# Mutants of a minibinder against a YdhG-like domain-containing protein

The starting design is a helical minibinder of 63 residues, and the model cannot place it reliably on its target, a YdhG-like domain-containing protein. All structures and effects described here are computed predictions, plausible but untested by experiment.

Target: MAKSDNKTKPTLVSPAEFVAAVEHPTRRADGEKLLDWFEEVTGYTPRMWGPSLVGYGRYHYKYDSGREGDMLITGFSPRKANLVLYIMPGYRDMSDKLARLGKHKVGKSCLYINKLADIDMEVLREIVEDGFSYMKENYDTWPE

Starting design: DMPTPDELFAYFIAETLEANGVSREARQRVLDAADDLPAMRRAAQDAGMAERTLNGYMSLIEQ

This is the structural model for those sequences.
């Protein structure tokens, strides 16, 4: 039986294991729903991005300096007090959809909700699909 | 305009700091340093972010 030592190296867990370990029962239950829901919406399998981001898809970026890398296309992070959803490329032309979504706050590409019961999941699907399609049309993308 | 990956990581760090009760001023210093990865790292360290957590974020964007 092997033990992992979190002090000496990053511990990679599956997205399902990460979400199942969320302490808050509401965030945990909503996170488990989002795992399957994002997979259904995107058609992609989730992976962890850093310590707490569950991501679906990958796009490539390159700065003018030549620095480049990959980033998740969409996904979520279950936080202690709320859920953060990441929808690239943000929400500049989505104000009508956001008005129909339910209780939320929005940043550039972050959408903050307290719980899934506060929002209309069909409206969320419209938002995620629009951002996902935009990224696939405008960037080099991969399912993983 | 789509946020750059560096801006997103500054935002992720600031969210983690907020969840840990870090002041708005300290969080803003991280956001203000988004264009300068060494400065962003220093700001997060000064705000008290654990080194292991910070290294996890920075490893996603460093080259």
């Amino acid at each position: 039986m092997a033990k992992s030592d979190n002090k000496t190296k990053p511990t990679l867990v599956s997205p399902a294991e990460f979400v199942a370990a969320v302490e808050h029962p509401t965030r945990r239950a909503d996170g488990e729903k989002l795992l399957d829901w994002f997979e259904e919406v995107t058609g992609y399998t989730p992976r962890m991005w850093g310590p707490s981001l569950v991501g679906y898809g990958r796009y490539h970026y390159k700065y003018d300096s030549g620095r480049e890398g990959d980033m998740l296309i969409t996904g979520f992070s279950p936080r202690k007090a709320n859920l953060v959803l990441y929808i690239m490329p943000g929400y500049r032309d989505m104000s009508d959809k956001l008005a129909r979504l339910g209780k939320h706050k929005v940043g550039k590409s972050c959408l903050y909700i307290n719980k899934l019961a506060d929002i209309d999941m069909e409206v969320l699907r419209e938002i995620v699909e629009d951002g996902f399609s935009y990224m696939k049309e405008n960037y080099d993308t991969w399912p993983e | 305009d789509m946020p750059t990956p560096d801006e997103l990581f500054a935002y992720f760090i600031a969210e983690t700091l907020e969840a840990n009760g870090v002041s708005r001023e300290a969080r803003q210093r991280v956001l203000d340093a988004a264009d300068d990865l060494p400065a962003m790292r220093r700001a997060a360290q000064d705000a008290g972010m654990a080194e292991r957590t910070l290294n996890g974020y920075m490893s996603l964007i460093e080259q």

Each mutant is compared with the parent, the best design so far. Mutations are always in the binder.

## Helix 1, helix 4 and the chain ends

The first mutant combines Y57->H in helix 4 with Q63->H at the C-terminus. Without a settled pose, neither old residue has known partners. The thing to know about this pair is that it weakens the predicted interaction. The mutant cannot be placed either, so no contact explains the result.

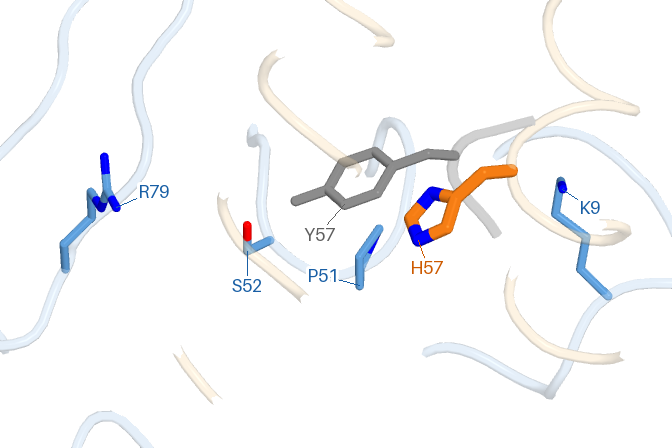
Y57->H near target K9, P51, S52 and R79, with the old side chain in gray, the new one in orange and target residues in blue. Only one of the repeated predictions is pictured each time, with dashes for its possible hydrogen bonds; some don't hold up in repeat predictions, and the text doesn't count them.

Next come T4->I in the N-terminal loop and E15->W in helix 1, again at sites with no assigned contacts. With these in the binder, it is likely a poorer binder than the parent. Its position on the target stays uncertain, as does the cause.

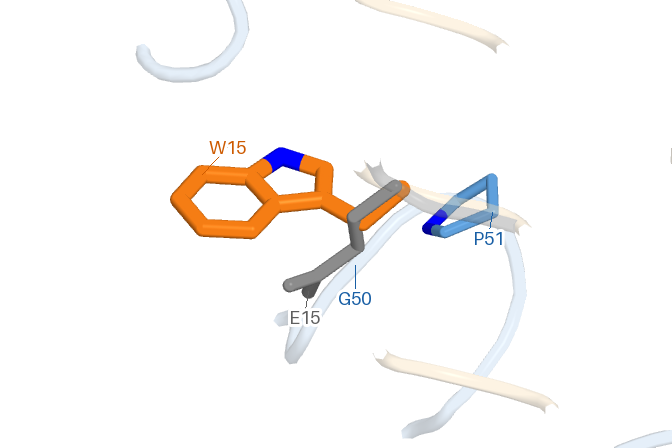
E15->W near target G50 and P51, with the old binder laid onto the new pose.

L8->R puts a charge in place of a hydrophobic side chain in helix 1, and I61->V shortens one in helix 4. What they do, basically, is reduce predicted binding. There is still no trustworthy interface from which to read a reason.

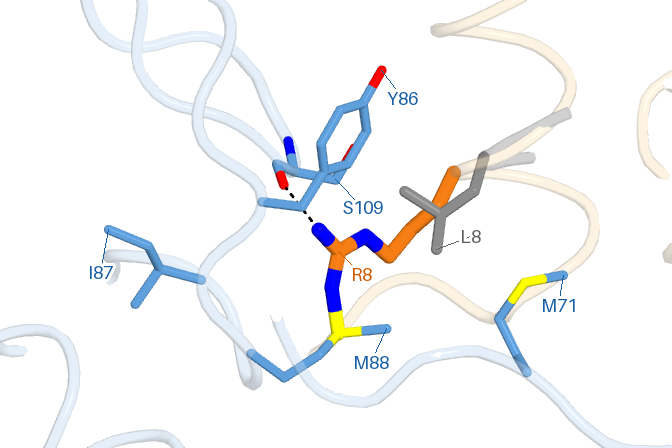
L8->R among target M71, Y86, I87, M88 and S109.

P3->M replaces a rigid proline in the N-terminal loop, while F12->S removes an aromatic ring from helix 1. Neither old residue has reliable contacts. My guess, from the model, is that the pair greatly strengthens binding, and this mutant becomes the parent.

The binder now takes a defined position. Its M3 lies against target K108, S109 and C110, with a backbone hydrogen bond to S109, and its S12 only grazes target L53, R79 and Y86. Methionine offers a flexible side chain and the backbone NH that proline lacks, while serine may relieve crowding. Either change could account for the gain.

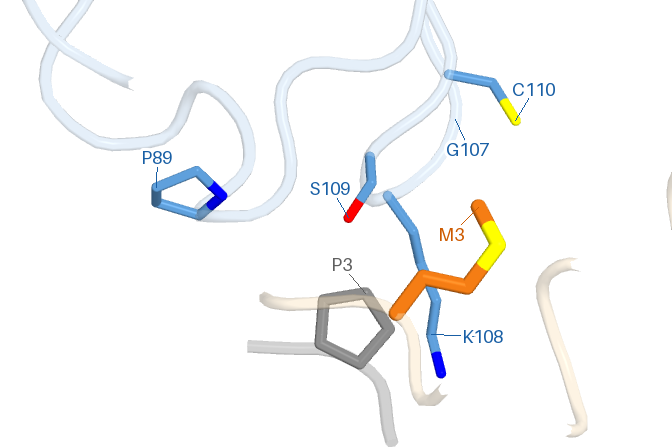
P3->M beside target P89, G107, K108, S109 and C110.

## Around target R79, Y63 and R67

E15->D shortens a residue that has a backbone hydrogen bond to target R79, and Q63->R changes one that brushes target S4 and E68. In this mutant, predicted recognition of the target is poorer than in the parent. Binder D15 rests against target R79 without that bond, and binder R63 just reaches target R67. The lost bond may matter, as may bringing positive charges together.

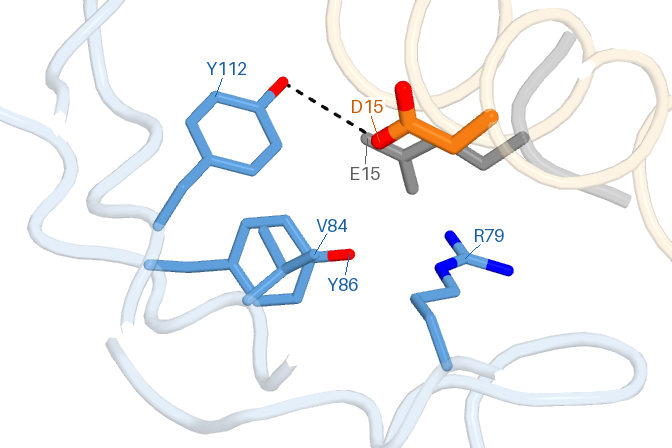
E15->D with target R79, V84, Y86 and Y112.

D6->E is paired with T53->E. Binder D6, in helix 1, sits against target Y63, makes side-chain and backbone hydrogen bonds to it, and forms a salt bridge with target R67. Binder T53, in helix 4, touches target P51. The main point about this pair is that it sharply weakens the modelled interaction.

Binder E6 keeps the salt bridge but loses target Y63, and binder E53 hardly meets target P51. Binder L8 also trades target L72 for M88. Aspartate's shorter reach may be what fits beside the tyrosine, though position 53 could share the blame.

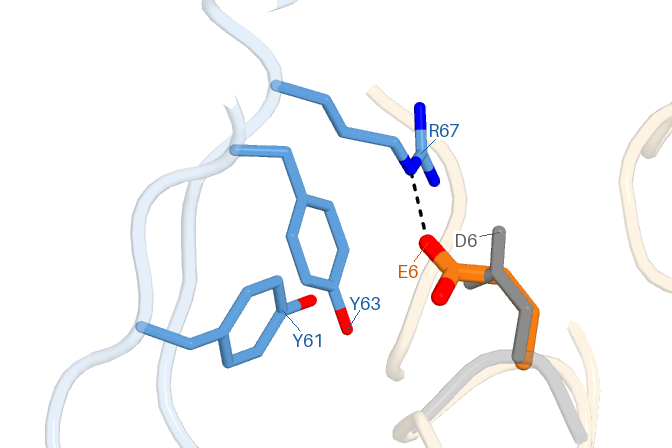
D6->E with target Y61, Y63 and R67.

## The N-terminal loop and the helical face

D1->S changes a residue in faint contact with target P89, G90, R92, K108 and S109. It comes with E15->L, at the backbone hydrogen bond to target R79. The result is likely a far poorer binder than the parent. The model can no longer place it with confidence, so contacts cannot say which mutation is responsible.

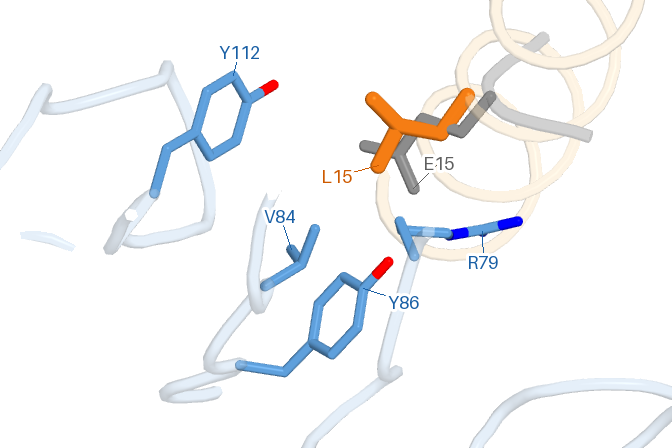
E15->L with target R79, V84, Y86 and Y112.

D1->L alters the same loosely held terminus, and F9->R replaces a helix 1 ring that rests on target L53 and M71. In essence, these mutations cut predicted binding severely. Binder L1 finds target M94, but binder R9 ends up near target R67, a like charge. Binder T4 leaves target Y63, and binder I61 loses its backbone hydrogen bond to target R67. Exchanging hydrophobic contact for repulsion is a plausible cause.

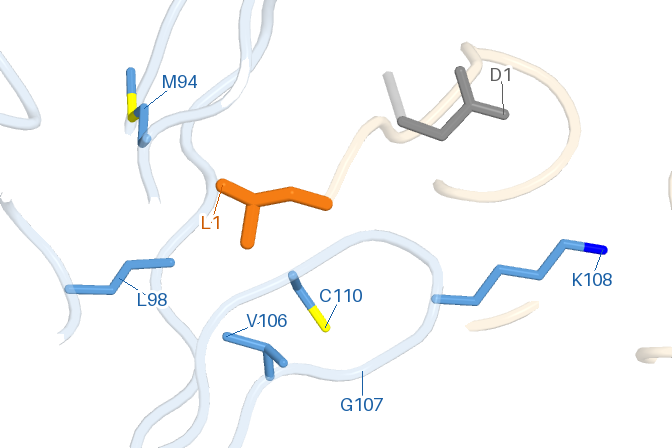
D1->L near target M94, L98, V106 and K108, with the old binder laid onto the new pose.

M2->V accompanies E15->Q. Binder M2 nestles among target Y59, M88, P89, M135 and Y139, while binder E15 has its backbone bond to target R79. I expect from the prediction that this pair weakens binding a great deal.

Binder V2 loses target Y59 and P89, and neighboring M3 loses its bond to target S109 and its contact with C110. Binder Q15 hydrogen-bonds to target R79, Y86 and Y112 and lies against V84 and Y112. These additions apparently cannot offset a loosened N-terminal loop.

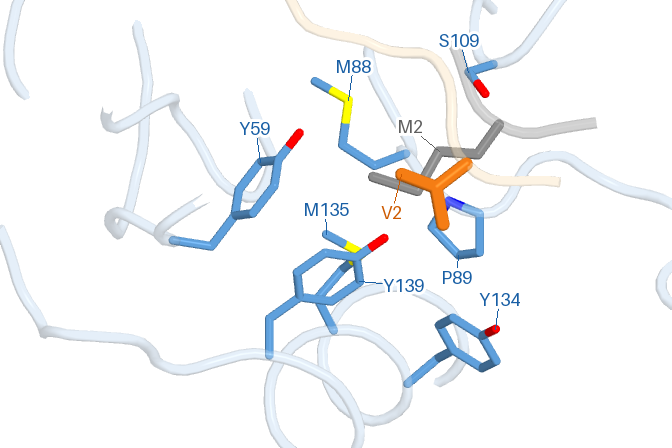
M2->V among target Y59, M88, P89, M135 and Y139.

T16->V and Y57->M each remove a hydroxyl. Binder T16 hydrogen-bonds to target R79, and binder Y57 leans on target P51 and hydrogen-bonds to S52. In this mutant, computed recognition is far poorer than in the parent.

Both new residues touch target P51, but the hydrogen bonds are gone and the binder shifts. Its E15 settles against target R79, while its T4 leaves target Y63 and its F9 leaves target L53 and M71. One or both hydroxyls may hold the helices in register.

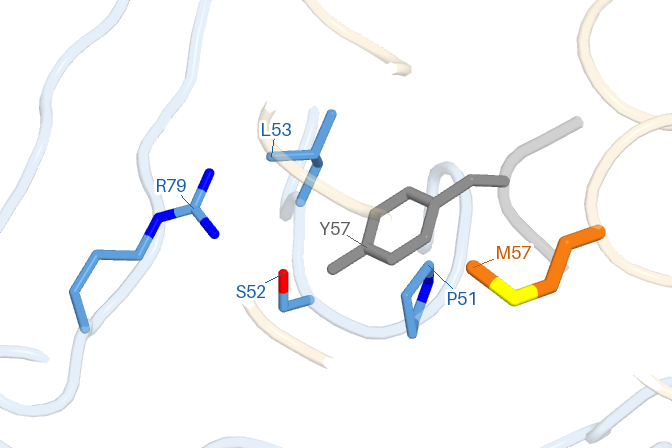
Y57->M with target P51, S52, L53 and R79.

## Near target K80 and W49

E15->L is now paired with A19->D. Binder E15 has its backbone bond to target R79, and binder A19, a turn further along helix 1, has no steady partner. The thing to note about this combination is that it strengthens the predicted interaction, and both mutations carry forward.

Binder L15 lies along target R79. Binder D19 forms a salt bridge with that arginine, touches target K80 and hydrogen-bonds to its backbone. An acid suits this basic loop and probably drives the gain, although neither mutation is tested alone. The contrast with the D1->S pairing shows why E15->L cannot be judged from one double mutant.

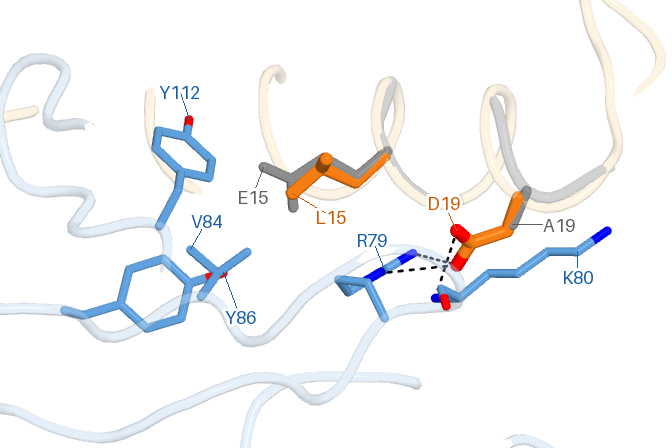
E15->L and A19->D with target R79, K80, V84, Y86 and Y112.

Y11->R changes a helix 1 residue that skims target Y112, and L60->E changes a helix 4 residue resting on target W49. With these in place, the design is likely a better binder than the parent, and it takes over that role.

Binder E60 keeps the tryptophan contact, adds a salt bridge to target R47, and both touches target G50 and hydrogen-bonds to its backbone. Binder R11 stays marginal, near target C110 and Y112, and binder T53 loses target P51. Glutamate seems the likelier contributor, since its carbon stem can lie on the ring while its carboxylate reaches polar partners.

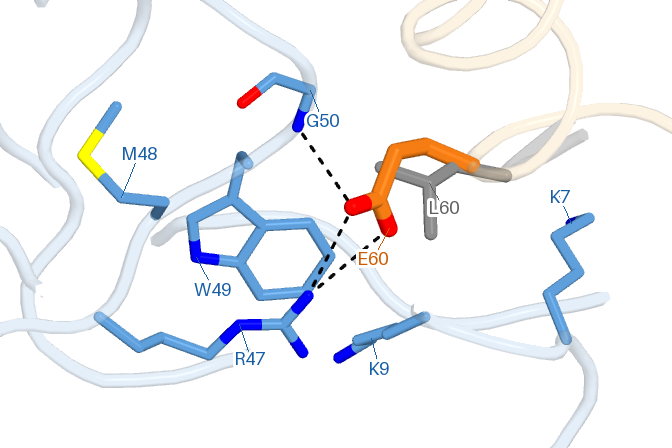
L60->E with target K7, K9, R47, M48, W49 and G50.

F9->V comes with I61->N. In this parent, binder F9 contacts target W49, L53 and M71, and binder I61 has a backbone hydrogen bond to target R67. What the pair does is lower predicted binding.

Binder V9 scarcely reaches target M71, while binder N61 keeps the backbone bond and adds a hydrogen bond to target Y61. Binder L8 loses target L72, and binder E60 loses target W49 and its bond to G50. Valine is probably too small to fill the ring's place and support its neighbors.

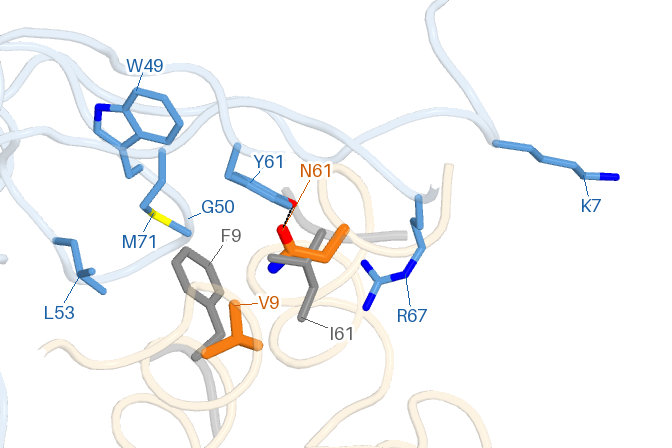
F9->V and I61->N with target W49, L53, Y61, R67 and M71.

## The pocket at target Y59, M88 and M135

M2->A trims the side chain lodged among target Y59, M88, P89, M135 and Y139, and I61->W enlarges the residue whose backbone bonds to target R67. My reading of the model is that binding becomes much weaker.

Binder A2 retains only target P89. Binder W61 takes up target W49, L53 and M71, while binder F9 loses target W49 and L53, and binder L8 loses target L72. A backbone bond forms between binder D1 and target S109. An emptied pocket and competition between aromatic rings could both contribute.

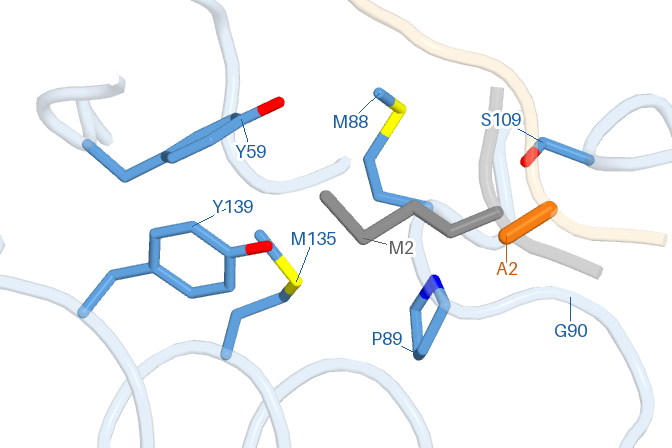
M2->A among target Y59, M88, P89, M135 and Y139.

M2->P changes the same pocket residue, and E60->L removes the acid that engages target R47, W49 and G50. Here, modelled recognition of the target falls below the parent's. Binder P2 touches only target P89, and binder L60 only target W49. Binder T53 regains target P51, but binder F9 loses target W49. The cost probably reflects both the unfilled pocket and the missing polar bonds.

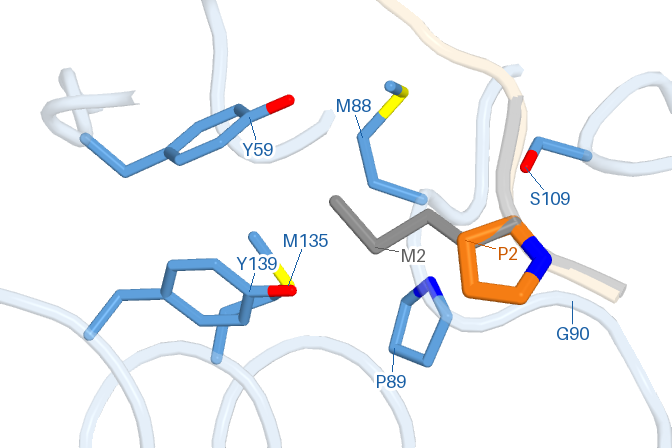
M2->P among target Y59, M88, P89, M135 and Y139.

M2->T puts a small polar residue at the pocket, and P5->L replaces a helix 1 proline seated against target Y61, Y63 and M71. The thing to know here is that the predicted interaction is greatly weakened.

Binder T2 hydrogen-bonds to target Y59 and Y63 and touches M88. Binder L5 meets target W49 and M71, with a backbone bond to Y61. Binder T4 and F9 gain target Y61 and G50, respectively. Binder M3 gives up its bond to target S109 and contact with C110, and gains a backbone bond to target Y63 as binder D6 loses its own. The N-terminus seems to rearrange into a less favorable fit despite the new bonds.

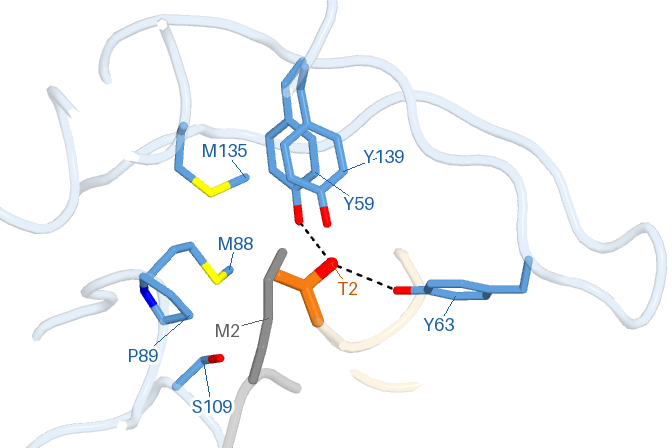
M2->T among target Y59, Y63, M88, P89, M135 and Y139.

## The whole interface

The best design carries P3->M, Y11->R, F12->S, E15->L, A19->D and L60->E. It is predicted to bind far better than the start, with a confidently modelled interface.

Final design: DMMTPDELFARSIALTLEDNGVSREARQRVLDAADDLPAMRRAAQDAGMAERTLNGYMSEIEQ

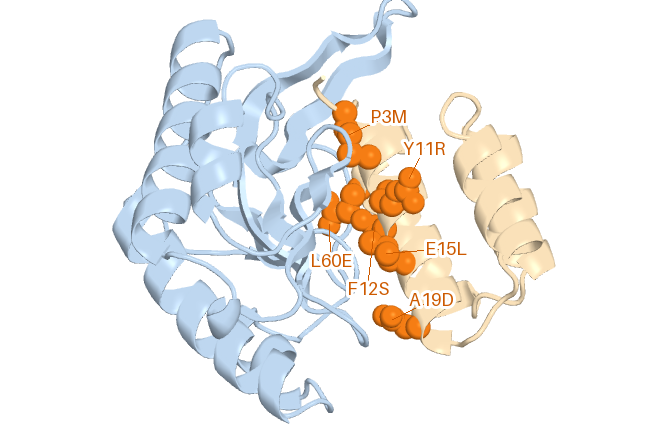
The final complex, with the target in pale blue, the binder in pale orange and side chains that differ from the start as orange spheres.

The predictions favor long, flexible hydrophobic residues at the binder's N-terminus, with M2 in the pocket around target Y59 and M135, and M3 along target K108 to C110. In helix 1 they favor P5 and the short acid D6 beside target Y63, hydrophobic L8 and aromatic F9 over target L53 and M71, and a small residue at position 12. Around this core they favor matched polar groups: binder T16 and D19 for target R79, binder Y57 for target S52, and binder E60 for target R47.

Because the mutations come in pairs, each preference is an inference. Taken together, the predictions argue against shortening binder M2, shrinking or charging F9, lengthening D6, or stripping the hydroxyls from T16 and Y57, even when new contacts appear elsewhere.